# Antibody Fv mutations against 50S ribosomal protein L29

The target was 50S ribosomal protein L29 from Caudoviricetes.

Target sequence: MTAKKKPITDPALASWDALNAAVMQMDEKQAQALLKKELAGRKRTMFVKRIHSRINKLRADRERAELEEQIK

Starting Fv, numbered sequentially along each chain: VH: EVQLEESGPELVRPGTSVKISCKASGYTFSNYWLGWVKQRPGHGFEWIGDILSKYGLITNNEKFRGKAILTADTSSSTAYMQLSSLTSEDSAVYFCARLGNDTYAFAYWGQGTSVTVSS VL: DIVLTQAAFSNPVTLGASASISCRSSKSLLTSNGIIFLYWYLQKPGQSPQLLIYQNSNRYSGAPDRFSGSGSGTDFTLRISRVEAEDVGVYYCAQYLQDPITFGGGTKLEIK

All structures and outcomes here are computed predictions, and none was checked by experiment.

## Heavy-chain loops along the target helices

The first candidate combined heavy-chain N31D, L99R and Y104V, and the modelled interface deteriorated. In the starting design, heavy-chain N31 made a backbone hydrogen bond to target N56, heavy-chain L99 grazed target S53, and heavy-chain Y104 lay against target R50. The candidate could not be placed reliably, so its contacts offered no explanation. The starting design remained the current lead.

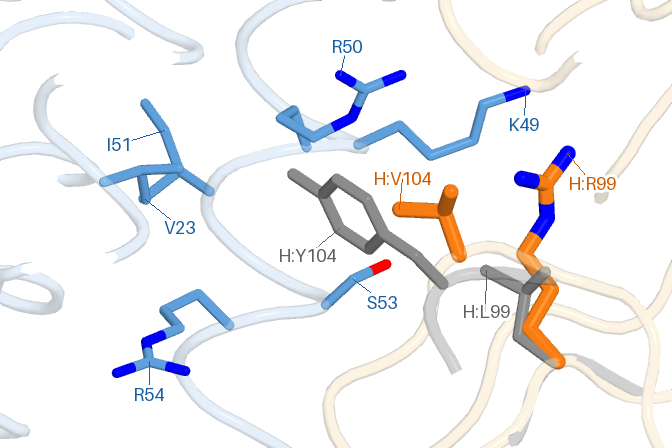
Heavy-chain Y104V and L99R overlaid on the earlier pose near target R50 and S53, with old side chains gray, new ones orange and target residues blue. Only one of the repeated predictions is pictured each time, with dashes for its possible hydrogen bonds; some don't hold up in repeat predictions, and the text doesn't count them.

With heavy-chain S53T and Y104M, the modelled interface improved greatly. Heavy-chain position 53 had no stable contact before or after. Where the tyrosine had met target R50, methionine lay along target K49, R50 and S53. Heavy-chain D102 gained a backbone-to-backbone hydrogen bond with target S53, and heavy-chain L57 and N101 reached target L39 and N56, respectively, although light-chain D99 lost its salt bridge to target K49. The flexible methionine may have let CDR-H3 settle closer, but its effect was not isolated. This candidate became the current lead.

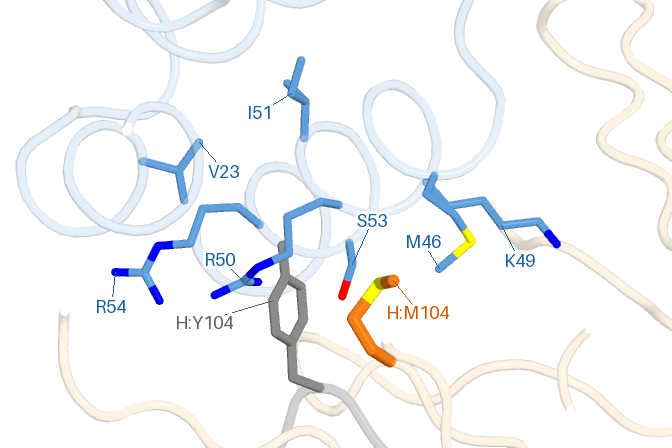
Heavy-chain Y104M beside target K49, R50 and S53.

Heavy-chain Y55F and D102Y made the modelled interface deteriorate sharply and were dropped. Phenylalanine kept the contacts with target L35 and L39. The aspartate, however, had formed salt bridges with target R50 and R54 and hydrogen bonds with target S53, whereas its replacement only rested against target K57. Losing a negative charge beside this basic patch seemed the likelier cause.

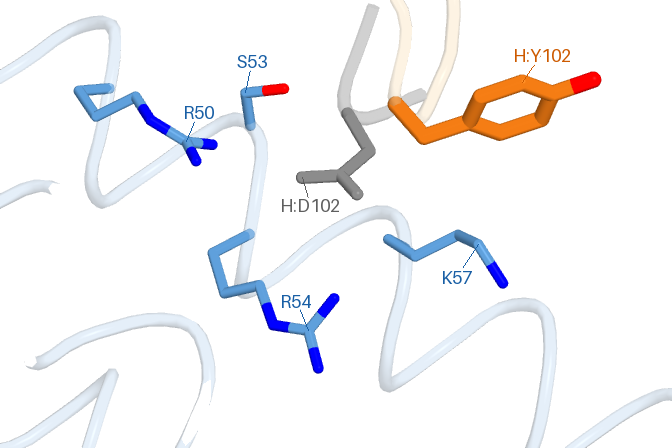
Heavy-chain D102Y among target R50, S53, R54 and K57.

Pairing heavy-chain Y55R with N101T brought a large deterioration in the modelled interface. Arginine stayed against target L35 and hydrogen-bonded to target Q32, but gave up target L39. Threonine preserved the packing against target N56 and K57. A charged side chain probably suited the two leucines less than an aromatic ring did, and neither mutation was kept.

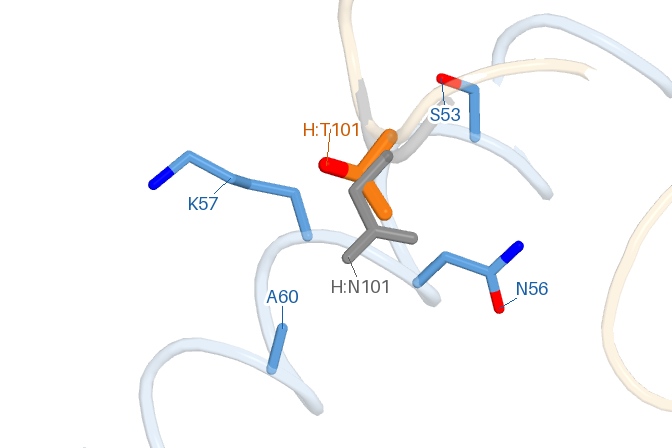
Heavy-chain N101T next to target N56 and K57.

## Light-chain CDR-L1 and the surroundings of target K49

On introducing light-chain S32Y and F37D, the modelled interface deteriorated severely. Tyrosine still touched target D17 but lacked the serine's backbone hydrogen bond to it. The phenylalanine had covered target W16 and N20, while aspartate found no lasting partner, and heavy-chain D102 lost a hydrogen bond to target S53. Stripping aromatic cover from the tryptophan plausibly contributed. The current lead stood.

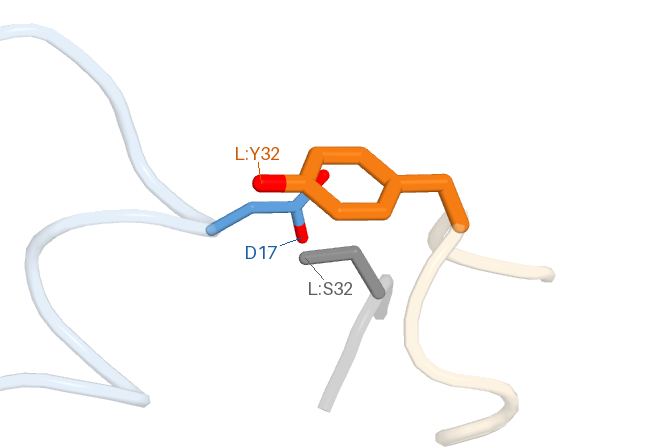
Light-chain S32Y beside target D17.

Heavy-chain L99D and light-chain D99E improved the modelled interface, and both were carried forward. Heavy-chain position 99 made no consistent target contact in either form. The light-chain aspartate had only brushed target T45, M46 and K49; glutamate, one methylene longer, packed against the first two and formed a salt bridge with the lysine. Heavy-chain T103 and M104 also gained backbone hydrogen bonds to target S53, and the methionine reached target W16. Longer reach, a resettled CDR-H3 or both could have been responsible.

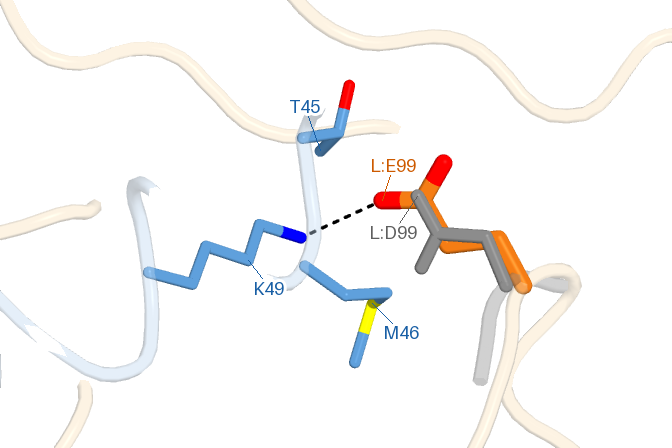
Light-chain D99E with target T45, M46 and K49.

Heavy-chain W33N with light-chain Q98E left the modelled interface essentially unchanged. Asparagine surrendered most of the tryptophan's contact with target K49, and light-chain position 98 stayed at the fringe of target M46. Heavy-chain Y55 gained a hydrogen bond to target H52 and heavy-chain L57 moved from target L39 to T45, while contacts with target R59 and W16 were lost. Gains and losses apparently cancelled, and the pair was not adopted.

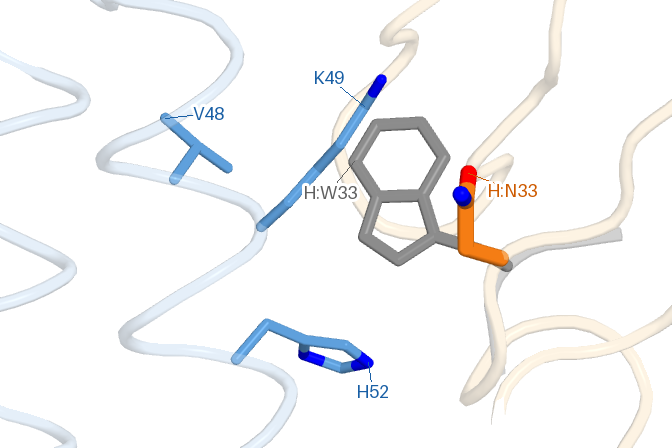
Heavy-chain W33N near target V48, K49 and H52.

## Heavy-chain CDR-H3 and the light-chain loops

After heavy-chain D102F and M104L, the modelled interface deteriorated markedly. Phenylalanine merely skimmed target S53, without the aspartate's salt bridges to target R50 and R54. Leucine retained target R50 but lacked the methionine's contacts with target W16, K49 and S53. This rejected candidate again suggested that an aromatic ring could not replace the acid, though branched leucine may also have fitted poorly.

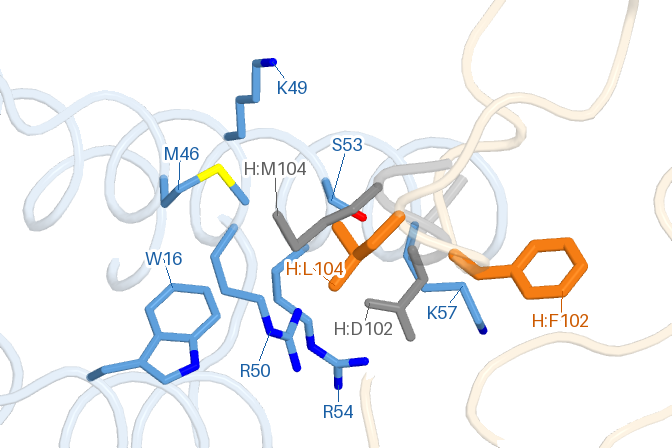
Heavy-chain M104L and D102F amid target W16, K49, R50, S53 and R54.

The next candidate carried heavy-chain N101Q and light-chain S32N, and its modelled interface deteriorated. Glutamine kept the packing against target N56 and K57, and asparagine kept the hydrogen bonds to target D17. The losses lay elsewhere: heavy-chain T103 and M104 no longer hydrogen-bonded to target S53, and light-chain F37 left target R50. The slightly larger side chains may have displaced their neighbours, and both were discarded.

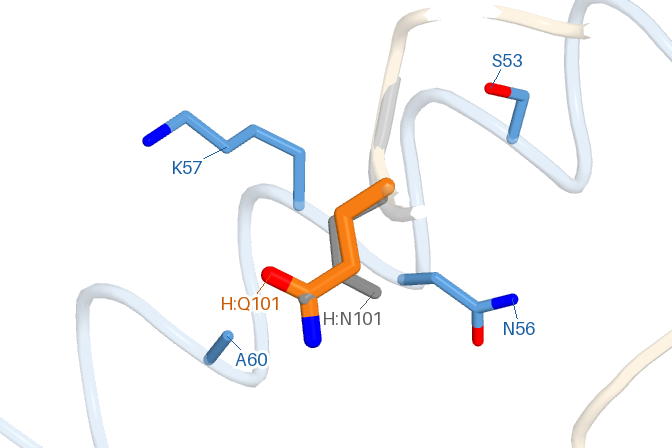
Heavy-chain N101Q alongside target S53, N56 and K57.

Together, light-chain S32R, I35T and L97F improved the modelled interface and entered the current lead. Arginine kept the backbone hydrogen bond and packing with target D17 but lost the serine's other hydrogen bond. Threonine relinquished target N20, which light-chain T31 picked up. Phenylalanine replaced leucine against target W16, possibly offering a better aromatic match. Light-chain E99 exchanged its salt bridge with target K49 for a hydrogen bond to target T45. These mixed changes did not single out a cause.

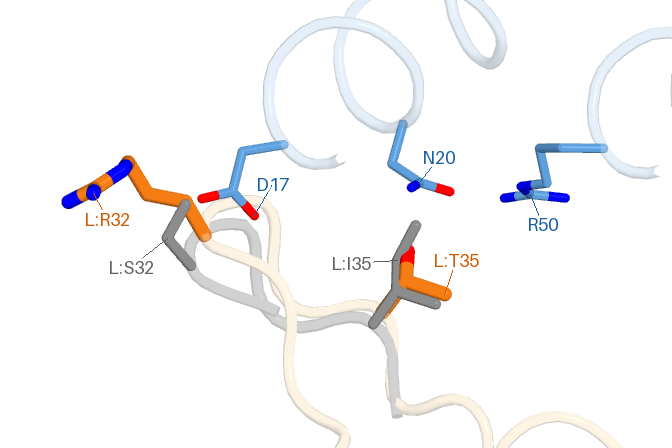
Light-chain S32R and I35T near target D17, N20 and R50.

## Heavy-chain CDR-H1, the base of CDR-H3 and the light-chain contacts

Heavy-chain Y32I plus light-chain R32F and F37A caused a steep deterioration in the modelled interface. In the current lead, the tyrosine met target N56, the arginine target D17, and the phenylalanine target W16, N20 and R50. No dependable binding pose emerged, so blaming the removal of those two aromatic rings remained conjecture. None of the three was retained.

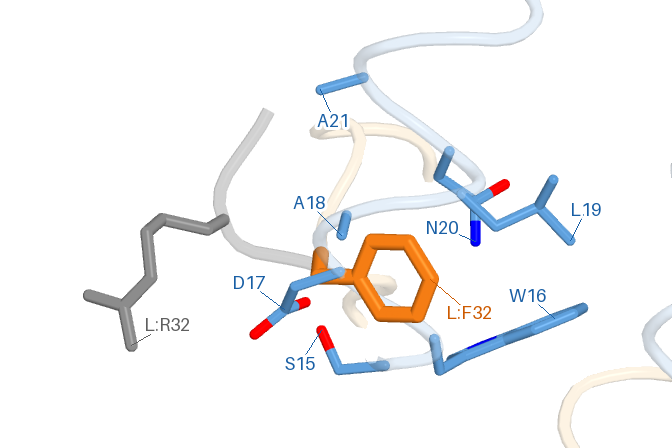
Light-chain R32F superimposed on the earlier pose near target W16, D17 and N20.

The modelled interface held level with heavy-chain W33N and G100A and light-chain R32S, so the current lead stayed. Asparagine lost the tryptophan's packing against target K49 and H52, but heavy-chain Y55 engaged that histidine, perhaps compensating. Alanine made a backbone hydrogen bond to target S53, which glycine had hardly reached. Serine contacted target D17 just as arginine had, suggesting that a positive charge there was dispensable.

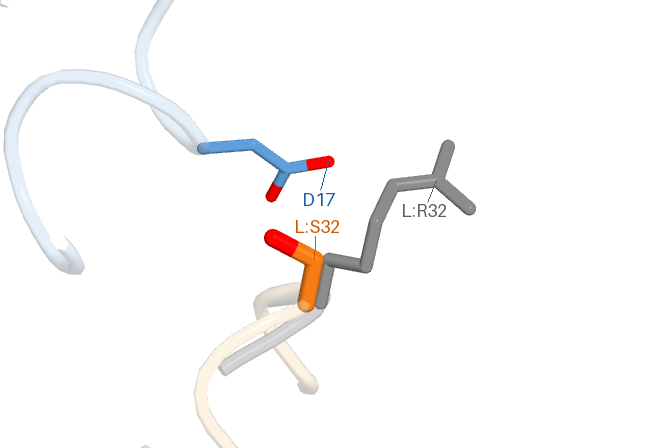
Light-chain R32S next to target D17.

Combining heavy-chain G100A with light-chain T35I and Q98E made no appreciable difference to the modelled interface. Alanine again hydrogen-bonded through its backbone to target S53, isoleucine recovered target N20, and glutamate, like glutamine, only grazed target M46. Heavy-chain D102 added a backbone hydrogen bond to target R50. Why the extra contacts brought no benefit was unclear, and the mutations were set aside.

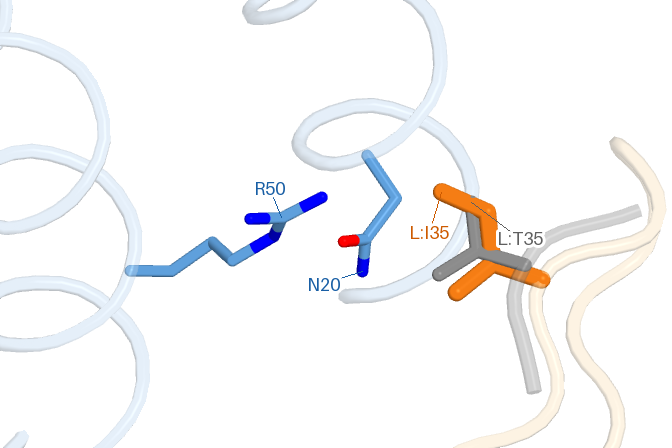
Light-chain T35I with target N20 and R50.

Under heavy-chain Y32R and G100H with light-chain Y96F, the modelled interface deteriorated. Arginine maintained the contact with target N56 but put a positive charge near target R59. Histidine remained marginal to target S53, as did phenylalanine to target W16 and M46. Heavy-chain N31 left target R59, and heavy-chain T103 and M104 lost their hydrogen bonds to target S53. Charge repulsion and a disturbed CDR-H3 were both plausible reasons. The current lead was kept.

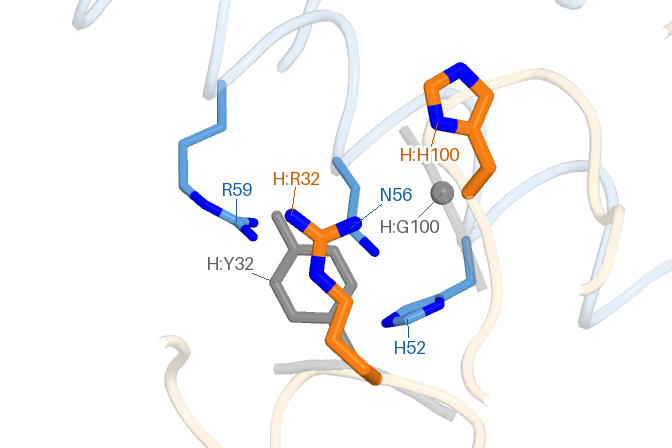
Heavy-chain Y32R and G100H near target H52, N56 and R59.

Heavy-chain W33N and light-chain Q98E, now made on the updated current lead, left the modelled interface about where it was. Packing by heavy-chain position 33 against target K49 and H52 faded, and light-chain position 98 still scarcely met target M46. Heavy-chain Y55 covered target H52 instead, and heavy-chain L57 shifted from target L39 to T45 and V48. Neighbours again seemed to make up for the tryptophan, but the pair was not carried forward.

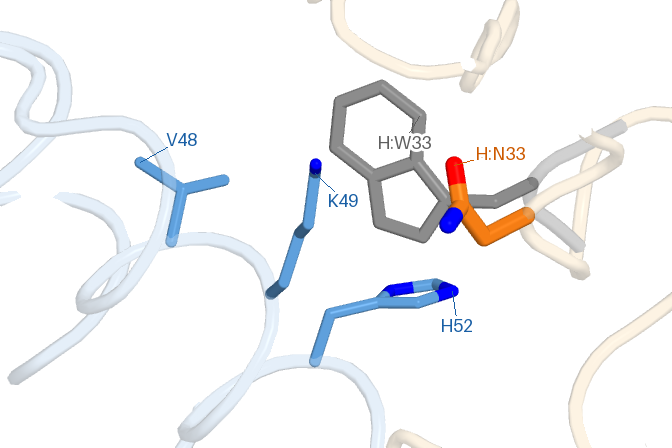
Heavy-chain W33N beside target V48, K49 and H52.

## The whole interface

The best design carried heavy-chain S53T, L99D and Y104M and light-chain S32R, I35T, L97F and D99E. Its modelled interface was confidently predicted and had improved greatly over the start.

Final Fv: VH: EVQLEESGPELVRPGTSVKISCKASGYTFSNYWLGWVKQRPGHGFEWIGDILTKYGLITNNEKFRGKAILTADTSSSTAYMQLSSLTSEDSAVYFCARDGNDTMAFAYWGQGTSVTVSS VL: DIVLTQAAFSNPVTLGASASISCRSSKSLLTRNGTIFLYWYLQKPGQSPQLLIYQNSNRYSGAPDRFSGSGSGTDFTLRISRVEAEDVGVYYCAQYFQEPITFGGGTKLEIK

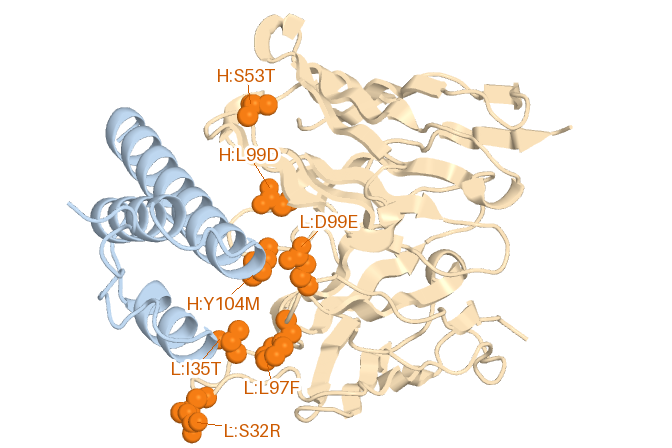
The final complex, with the target pale blue, the binder pale orange and side chains that differ from the start as orange spheres.

The predictions favored a CDR-H3 fitted closely to the target's basic helix: an acid at heavy-chain 102 for target R50 and R54, a flexible methionine at heavy-chain 104, and backbone hydrogen bonds to target S53. Heavy-chain D50, never varied, paired with target K49. Around that core, the better designs had aromatic rings at light-chain 37 and 97 against target W16, another at heavy-chain 55 against target L35 and L39, and glutamate at light-chain 99 reaching target T45 and M46. Light-chain 32 accepted serine or arginine, and heavy-chain 33 tolerated asparagine.

The predictions disfavored aromatics at heavy-chain 102, small or acidic residues at light-chain 37, arginine at heavy-chain 32, 55 or 99, and changes that loosened CDR-H3 from target S53. Because every candidate combined mutations, each single-position preference remained an inference.